User: The target is the anti-sigma factor antagonist from Actinacidiphila alni: MSDHTLTVSSQPHALGATVIGVRGELDQHTAPQLHDALADAPFTPGGRVILDLAALHYCDSTGITALIAAYQLADRSGARLTLAGPREDLMRLFSVLGIDQLFVVQPTVEEAVASEGHH

The starting nanobody, numbered sequentially along its chain, is: QVQLVESGGGSVQAGGSLRLSCAASGSGFSIIIMGWYRQAPGKQRELVAAITGDGLTLYADFVKGRFTISRDNAKNTVYLQMNSLKPEDTAVYYCKAVITWEDDPGELYRYWGQGTQVTVSS

The two are predicted to dock like this:
């Protein structure tokens, strides 16, 4: 049967952003791992946090709530949050929920890092 | 079947306040997210504010600080308190709900209210 696992990693990037890799399945059982990683991430004024979602294969409505929590944390802290590489089915879920306008999305981490800096 | 019942719209002078409400009637479902969208003539419908079933709030940049969304879970009702209203806020405001049915939890269903007019005079 399917494996309800999630791997969350955090790495500083050479350009000062923090990249949080989210791999596997994000649902009710695994969302706490993402919440823990977000609590430790540098959400500070002017901070840059990138969620790398390229290896996120499954995300249900509970998983979306965890991503919304990341958005809210960034918004409250004055940090910038960018989602890198969300799959098309995740983008459709954002659209159904009506929240696609909230997220800054880039195809890759490299593009997310490059797109920073200019208002 | 879910029905969204909106109320609280109307006309006010710039700087005034209005409170919108939207109640989701029916049973056998869970609210994933509810919120408010607006559409001015000639413009696309845009998100104003939303709140999740867990109570997380989301605001569009143009209304943050002036509007507050809240919910009453016991009544499946959301409220939008709109303060410091500007003529640019004039629009039809639509309630939206996204739900799951208890007997079909893998599927999301979207419902829209009929809209309520908000008019802000200078």
């Amino acid at each position: 049967m399917s494996d309800h696992t999630l791997t969350v990693s955090s790495q500083p990037h050479a350009l000062g952003a923090t990249v949080i890799g989210v791999r596997g399945e994000l649902d009710q059982h695994t969302a706490p791992q993402l919440h823990d990683a977000l609590a430790d991430a540098p959400f500070t004024p002017g901070g840059r946090v990138i969620l790398d979602l390229a290896a996120l294969h499954y995300c249900d409505s509970t998983g979306i709530t965890a991503l919304i929590a990341a958005y809210q944390l960034a918004d409250r802290s004055g940090a910038r949050l960018t989602l890198a590489g969300p799959r098309e089915d995740l983008m459709r879920l954002f659209s159904v929920l009506g929240i696609d306008q909230l997220f800054v999305v880039q195809p890759t981490v490299e593009e997310a890092v490059a797109s920073e800096g200019h208002h | 079947q879910v029905q969204l019942v909106e109320s609280g719209g109307g006309s006010v002078q710039a700087g005034g306040s209005l409170r919108l409400s939207c109640a989701a009637s029916g049973s056998g479902f869970s609210i994933i997210i509810m919120g408010w969208y607006r559409q001015a003539p000639g413009k696309q419908r845009e998100l104003v504010a939303a709140i999740t079933g867990d109570g997380l709030t989301l605001y569009a940049d143009f209304v943050k600080g002036r509007f507050t969304i809240s919910r009453d879970n016991a009544k499946n009702t959301v409220y939008l308190q709109m303060n410091s209203l500007k003529p640019e806020d004039t629009a039809v405001y639509y309630c939206k709900a996204v739900i799951t049915w208890e007997d079909d939890p893998g599927e999301l269903y979207r419902y829209w209210g009929q809209g309520t007019q908000v008019t802000v005079s200078s």

All structures and binding effects here are computed, not measured.

How does a variant with the binder replacements L56F and V98I fare?

Advisor: Binder L56, in CDR2, rests against target I68, A69 and Q72, while V98, in CDR3, touches target L97. The pair is predicted to be strongly deleterious, so the starting design remains the running best. No reliable pose emerges. Both side chains grow, so crowding is possible, but neither can be blamed alone.

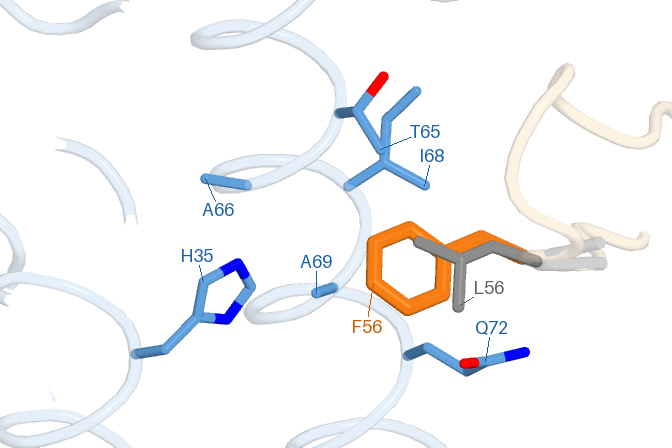
L56F is overlaid on the earlier pose near target I68, A69 and Q72, with the old side chain gray, the new one orange and target residues blue. Dashes in these pictures mark polar contacts in a single prediction; the description keeps to bonds found in a majority of the models.

User: What about L56F with L108K?

Advisor: Alongside the same CDR2 leucine, this changes CDR3's L108, which lies against target V96 and L97. The variant is predicted to be highly deleterious and cannot be placed with confidence. Lysine may suit that nonpolar patch poorly, though L56F could also be responsible.

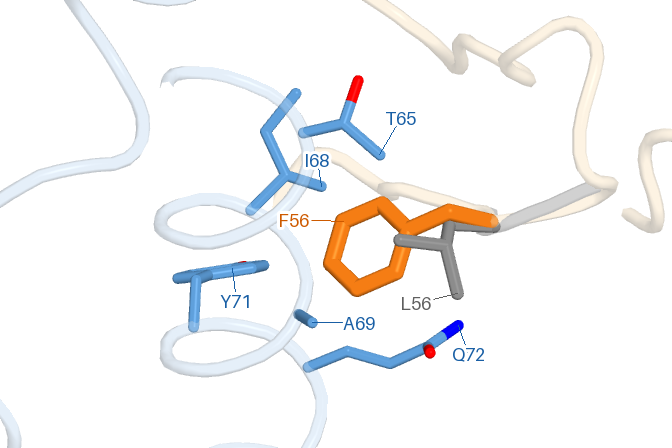
L56F is superimposed on the earlier pose beside target I68, A69 and Q72.

User: And L58F with V98I?

Advisor: In CDR2, L58 nestles among target I68, Y71 and L102, and binder V98 meets target L97. The effect is predicted to be strongly deleterious. The binding geometry is uncertain, but these hydrophobic sites may lack room for larger side chains.

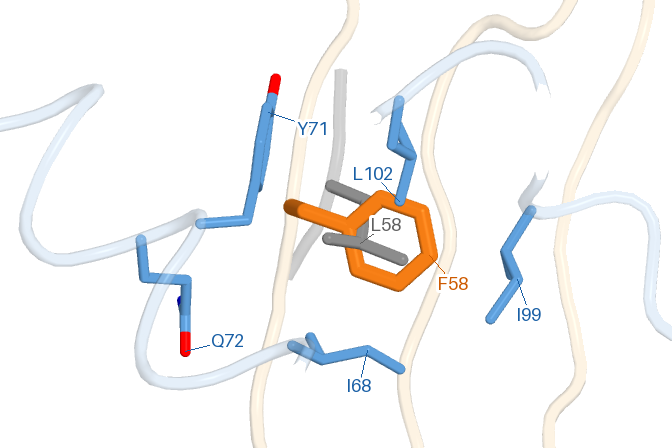
L58F is shown with target I68, Y71 and L102.

User: What happens with S30R and I33R in CDR1?

Advisor: Binder S30 has no steady partner, whereas I33 touches target L97. Together the replacements are predicted to be severely deleterious, leaving no trustworthy pose. A long, charged arginine against a leucine is a plausible cause.

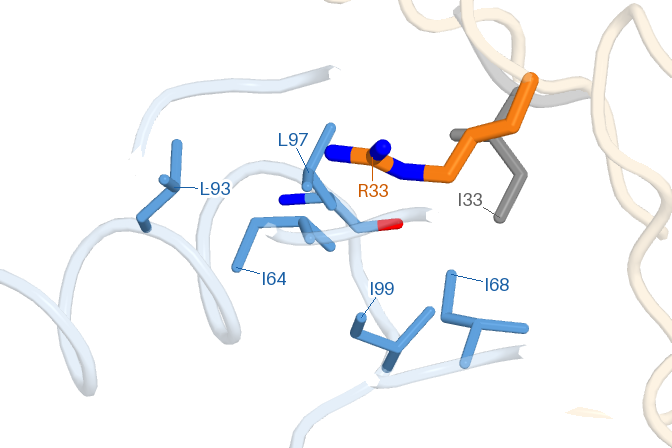
I33R is laid onto the earlier pose near target L93, L97 and I99.

User: How about I33M with L108D?

Advisor: Both original residues contact target L97, and binder L108 also reaches target V96. This is predicted to be strongly deleterious. There is no dependable complex to inspect, though burying aspartate against nonpolar side chains would probably be costly.

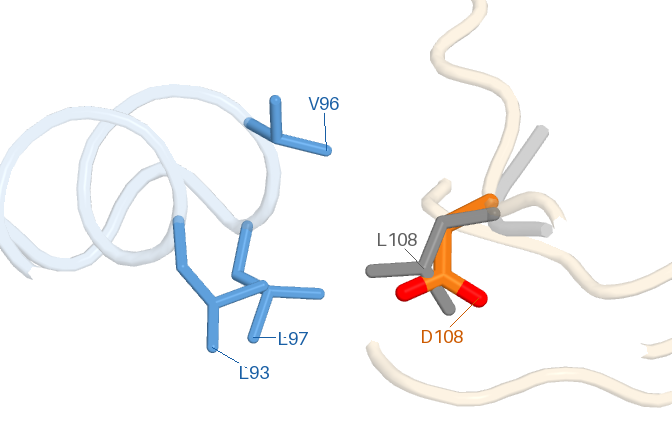
L108D appears beside target L93, V96 and L97.

User: What do T52F and R110N do?

Advisor: T52 in CDR2 touches target I68, and R110 in CDR3 leans on target V96. The combination is predicted to be deleterious, so the starting design stays. Its placement is unresolved; phenylalanine may be too bulky, or asparagine too short to keep arginine's contact.

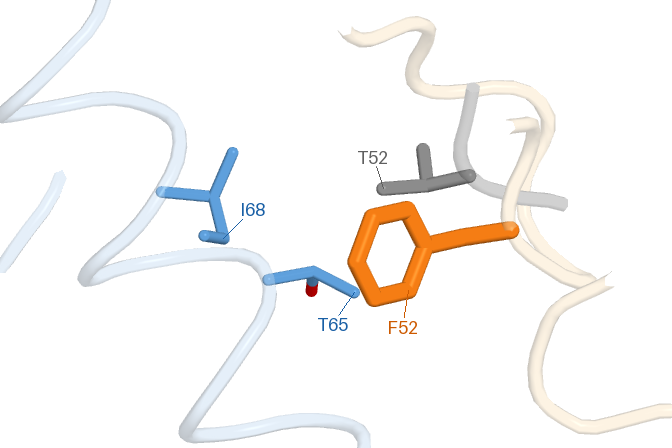
T52F is drawn with target T65 and I68.

User: What about L56Y with T57Q?

Advisor: Binder L56 touches target I68, A69 and Q72, and its neighbour T57 hydrogen-bonds to that Q72 through both backbone and side chain. This variant is predicted to be beneficial and becomes the running best.

Y56 lies against target A69 and Q72, while Q57 keeps the backbone bond. Elsewhere, the backbone of binder Y59 gains a hydrogen bond to target Y71, and binder L108 reaches target S61. Tyrosine's ring and hydroxyl may suit this partly polar helical surface, although its effect cannot be separated from that of T57Q.

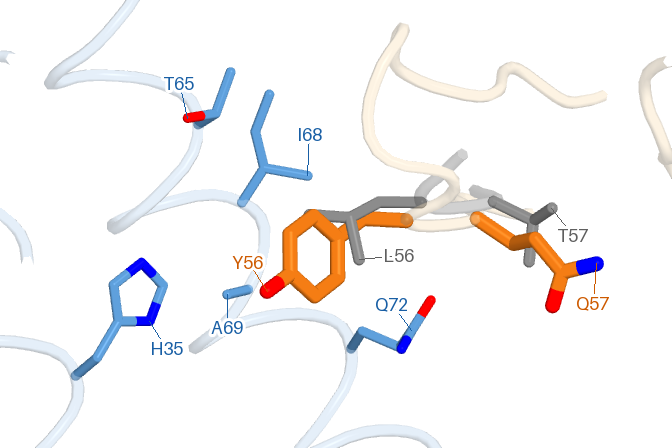
L56Y and T57Q are shown near target I68, A69 and Q72.

User: Building on that, how do I33L and Y59D fare?

Advisor: Binder I33 contacts target L97, and Y59 in CDR2 makes that backbone bond to target Y71. The pair is predicted to be neutral and is not carried forward.

Both contacts survive, as might be expected for a leucine isomer and a bond that needs no particular side chain. Binder T52 and Y56 gain contacts with target T65 and H35, respectively. However, D59 sits near the similarly charged target D75, and binder L108 leaves target S61, so gains and costs may cancel.

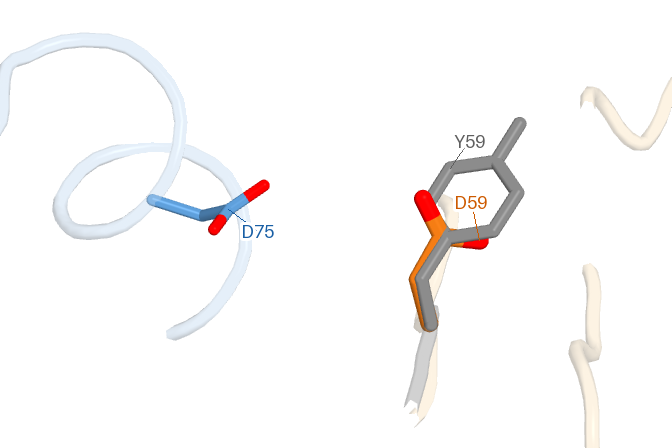
Y59D is shown with target D75.

User: And D54A with Y56F?

Advisor: In CDR2, D54 only grazes target T65, while Y56 rests on target A69 and Q72. Replacing both is predicted to be strongly deleterious, and no convincing pose is found. All three variants containing F56 fare badly, which suggests that a ring here needs its hydroxyl, but each carries a second replacement.

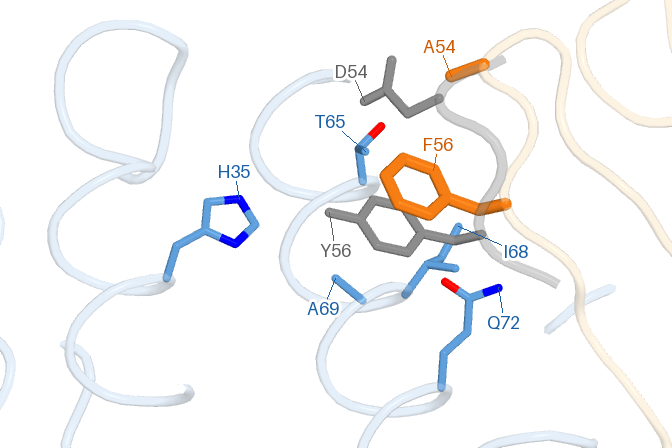
Y56F and D54A appear with target T65, A69 and Q72.

User: What comes of L58I with T100E?

Advisor: Binder L58 sits among target I68, Y71 and L102, while T100 in CDR3 has no consistent contact. These replacements are predicted to be beneficial, and both enter the running best.

I58 keeps the same partners, and E100 forms a hydrogen bond to target S61. Binder L108 shifts from target S61 to L97, and framework L47 loses its contact with target L102. Glutamate's longer reach may explain the gain, though isoleucine's different branching could also improve the fit.

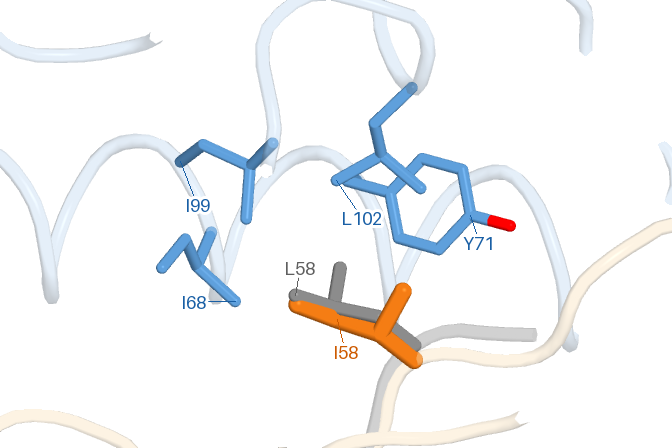
L58I is drawn among target I68, Y71, I99 and L102.

User: What if I33L is paired with R110K?

Advisor: Binder I33 and R110 touch target L97 and V96, respectively. The variant is predicted to be beneficial and takes over as the running best. L33 and K110 keep those partners, while binder L108 loses target L97, so the contacts do not explain the improvement. The earlier neutral result with I33L involved another partner and background, so it does not single out R110K.

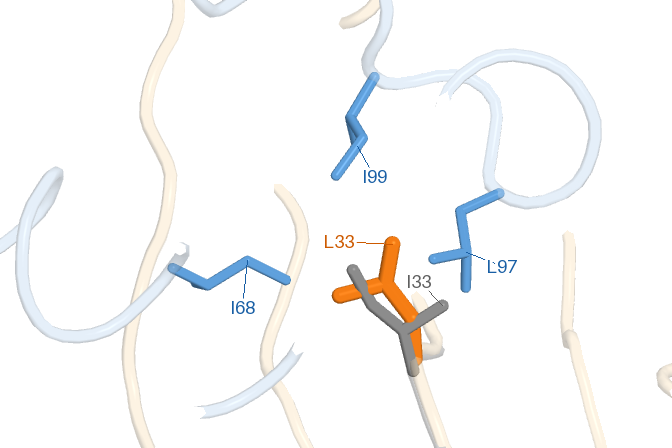
I33L is shown beside target I68, L97 and I99.

User: How does T52D with Y59Q compare?

Advisor: In the running best, T52 lies against target T65 and I68, and Y59 just brushes target Y71. The change is predicted to be strongly deleterious.

D52 keeps both partners, and the backbone of Q59 bonds to target Y71. However, binder D54 and Y56 lose target T65, and binder I32 loses target L97. A negative charge beside the target's nonpolar I68, and near the binder's own D54, may unsettle the loop.

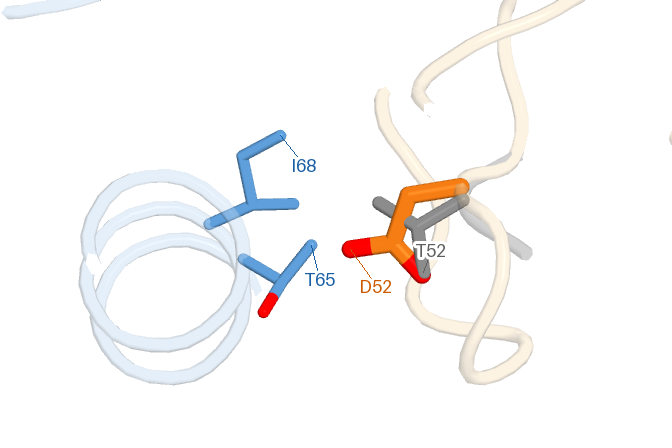
T52D appears with target T65 and I68.

User: What about Y56N and L108M?

Advisor: Binder Y56 now spans target H35, T65, A69 and Q72, while L108 touches target V96. This pairing is predicted to be highly deleterious.

N56 reaches only target A69 and Q72. M108 moves to target S61, L93 and L97, while binder L33 and K110 lose their contacts with target L97 and V96. Asparagine probably covers too little surface, and methionine may displace its neighbours.

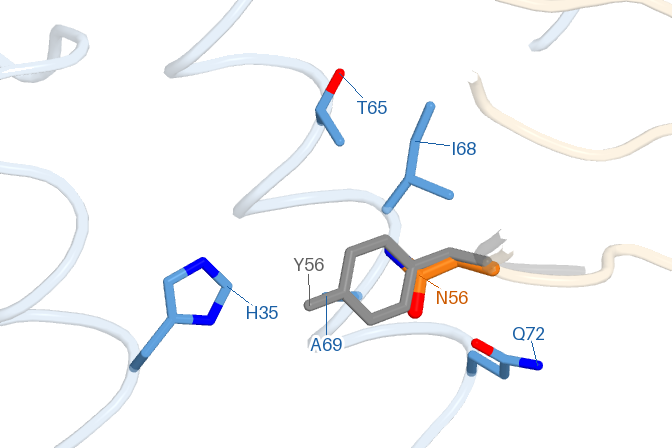
Y56N is drawn with target H35, T65, A69 and Q72.

User: And Y56H with I58V?

Advisor: Binder Y56 covers target H35, T65, A69 and Q72, and I58 meets target I68, Y71 and L102. Shrinking both is predicted to be deleterious.

H56 touches target A69 and hydrogen-bonds to Q72 but misses H35 and T65, while V58 gives up target I68. Binder L47 regains target L102, but binder I32 and D54 lose target L97 and T65. The new hydrogen bond apparently does not repay the reduced coverage.

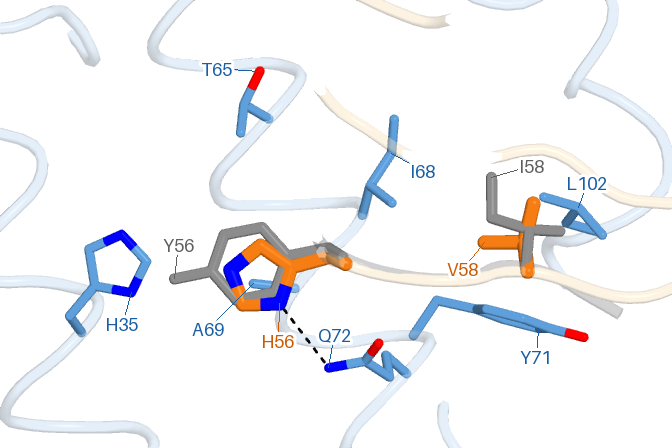
Y56H and I58V are shown near target H35, I68, Y71 and Q72.

User: What is the effect of V98A with E100V?

Advisor: In CDR3, V98 rests on target L97 and E100 hydrogen-bonds to target S61. The result is predicted to be strongly deleterious. A98 and V100 only skim those partners, and binder I32 also loses target L97. Alanine is probably too short to fill the space, and valine's side chain cannot form the hydrogen bond.

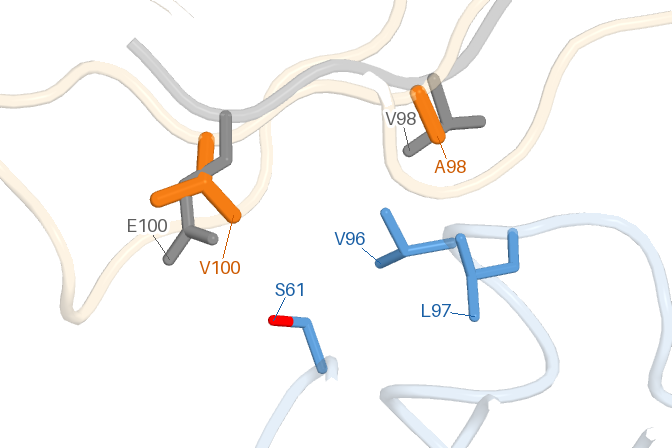
V98A and E100V appear beside target S61, V96 and L97.

User: How about I32T with L33F?

Advisor: Both CDR1 residues touch target L97, and I32 also meets target S61. This variant is predicted to be severely deleterious, with no reliable arrangement of the complex. Threonine offers less nonpolar surface and phenylalanine may crowd the site, so either could contribute.

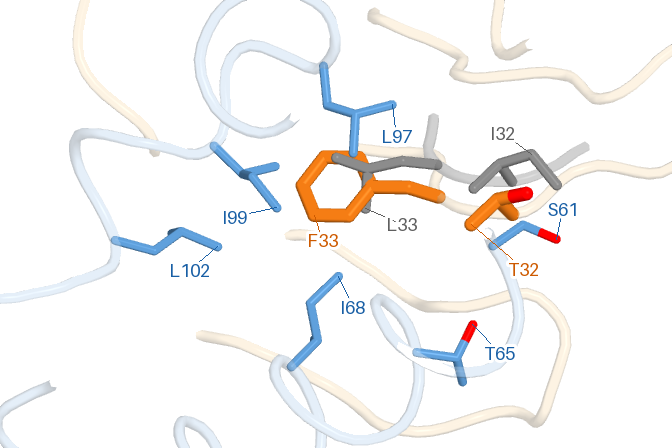
L33F and I32T are drawn with target S61, I68 and L97.

User: What do T52R and Y56W give?

Advisor: Binder T52 contacts target T65 and I68, and Y56 lies across target H35, T65, A69 and Q72. The two together are predicted to be strongly deleterious, leaving the running best unchanged. The pose is uncertain, but two enlarged side chains may not fit against the same helix.

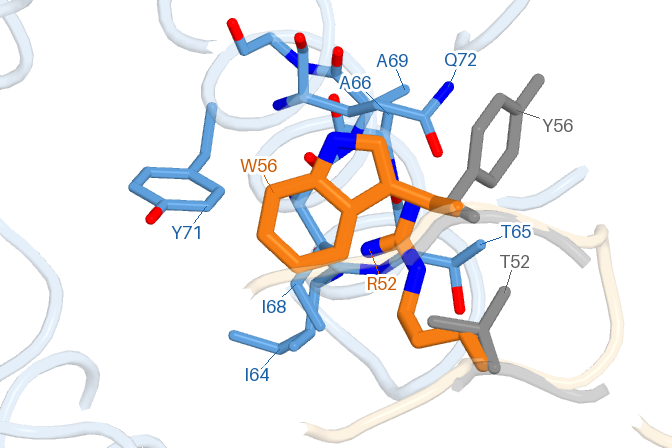
Y56W and T52R are overlaid on the earlier pose near target T65, I68, A69 and Q72.

User: Which design is best overall?

Advisor: It carries I33L, L56Y, T57Q, L58I, T100E and R110K, which together are predicted to be strongly beneficial relative to the start, with a confidently modelled interface.

Its sequence is: QVQLVESGGGSVQAGGSLRLSCAASGSGFSIILMGWYRQAPGKQRELVAAITGDGYQIYADFVKGRFTISRDNAKNTVYLQMNSLKPEDTAVYYCKAVIEWEDDPGELYKYWGQGTQVTVSS

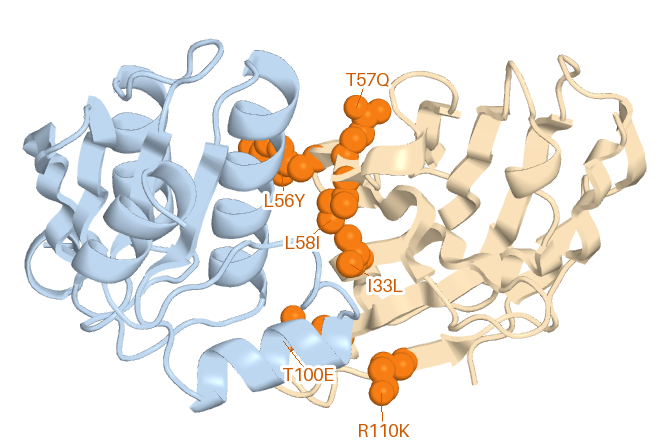
The final complex shows the target in pale blue and the binder in pale orange, with side chains that differ from the start as orange spheres.

User: What does this target want from a binder?

Advisor: The predictions favor close coverage of two areas, though the paired replacements make each individual preference an inference.

Along the target helix from T65 to R76, they favor a small, uncharged T52, a broad Y56 with its hydroxyl, and an aliphatic I58 in the binder's CDR2. Binder D54 touches target T65, and binder Q57 hydrogen-bonds to target Q72 and R76.

Around target V96 and L97, they favor medium-sized aliphatic side chains at binder I32, L33, V98 and L108, plus the long K110. Binder Y37 and K96, neither of them varied, hydrogen-bond to the target backbone from V96 to G98. Binder position 100 appears to benefit from a polar side chain long enough to reach target S61, such as glutamate.

In the binder, the predictions argue against charge at 33, 52 or 108, aromatic bulk at 33, 52 or 58, a different size at 98, and exchanging Y56 for phenylalanine, histidine, asparagine or tryptophan.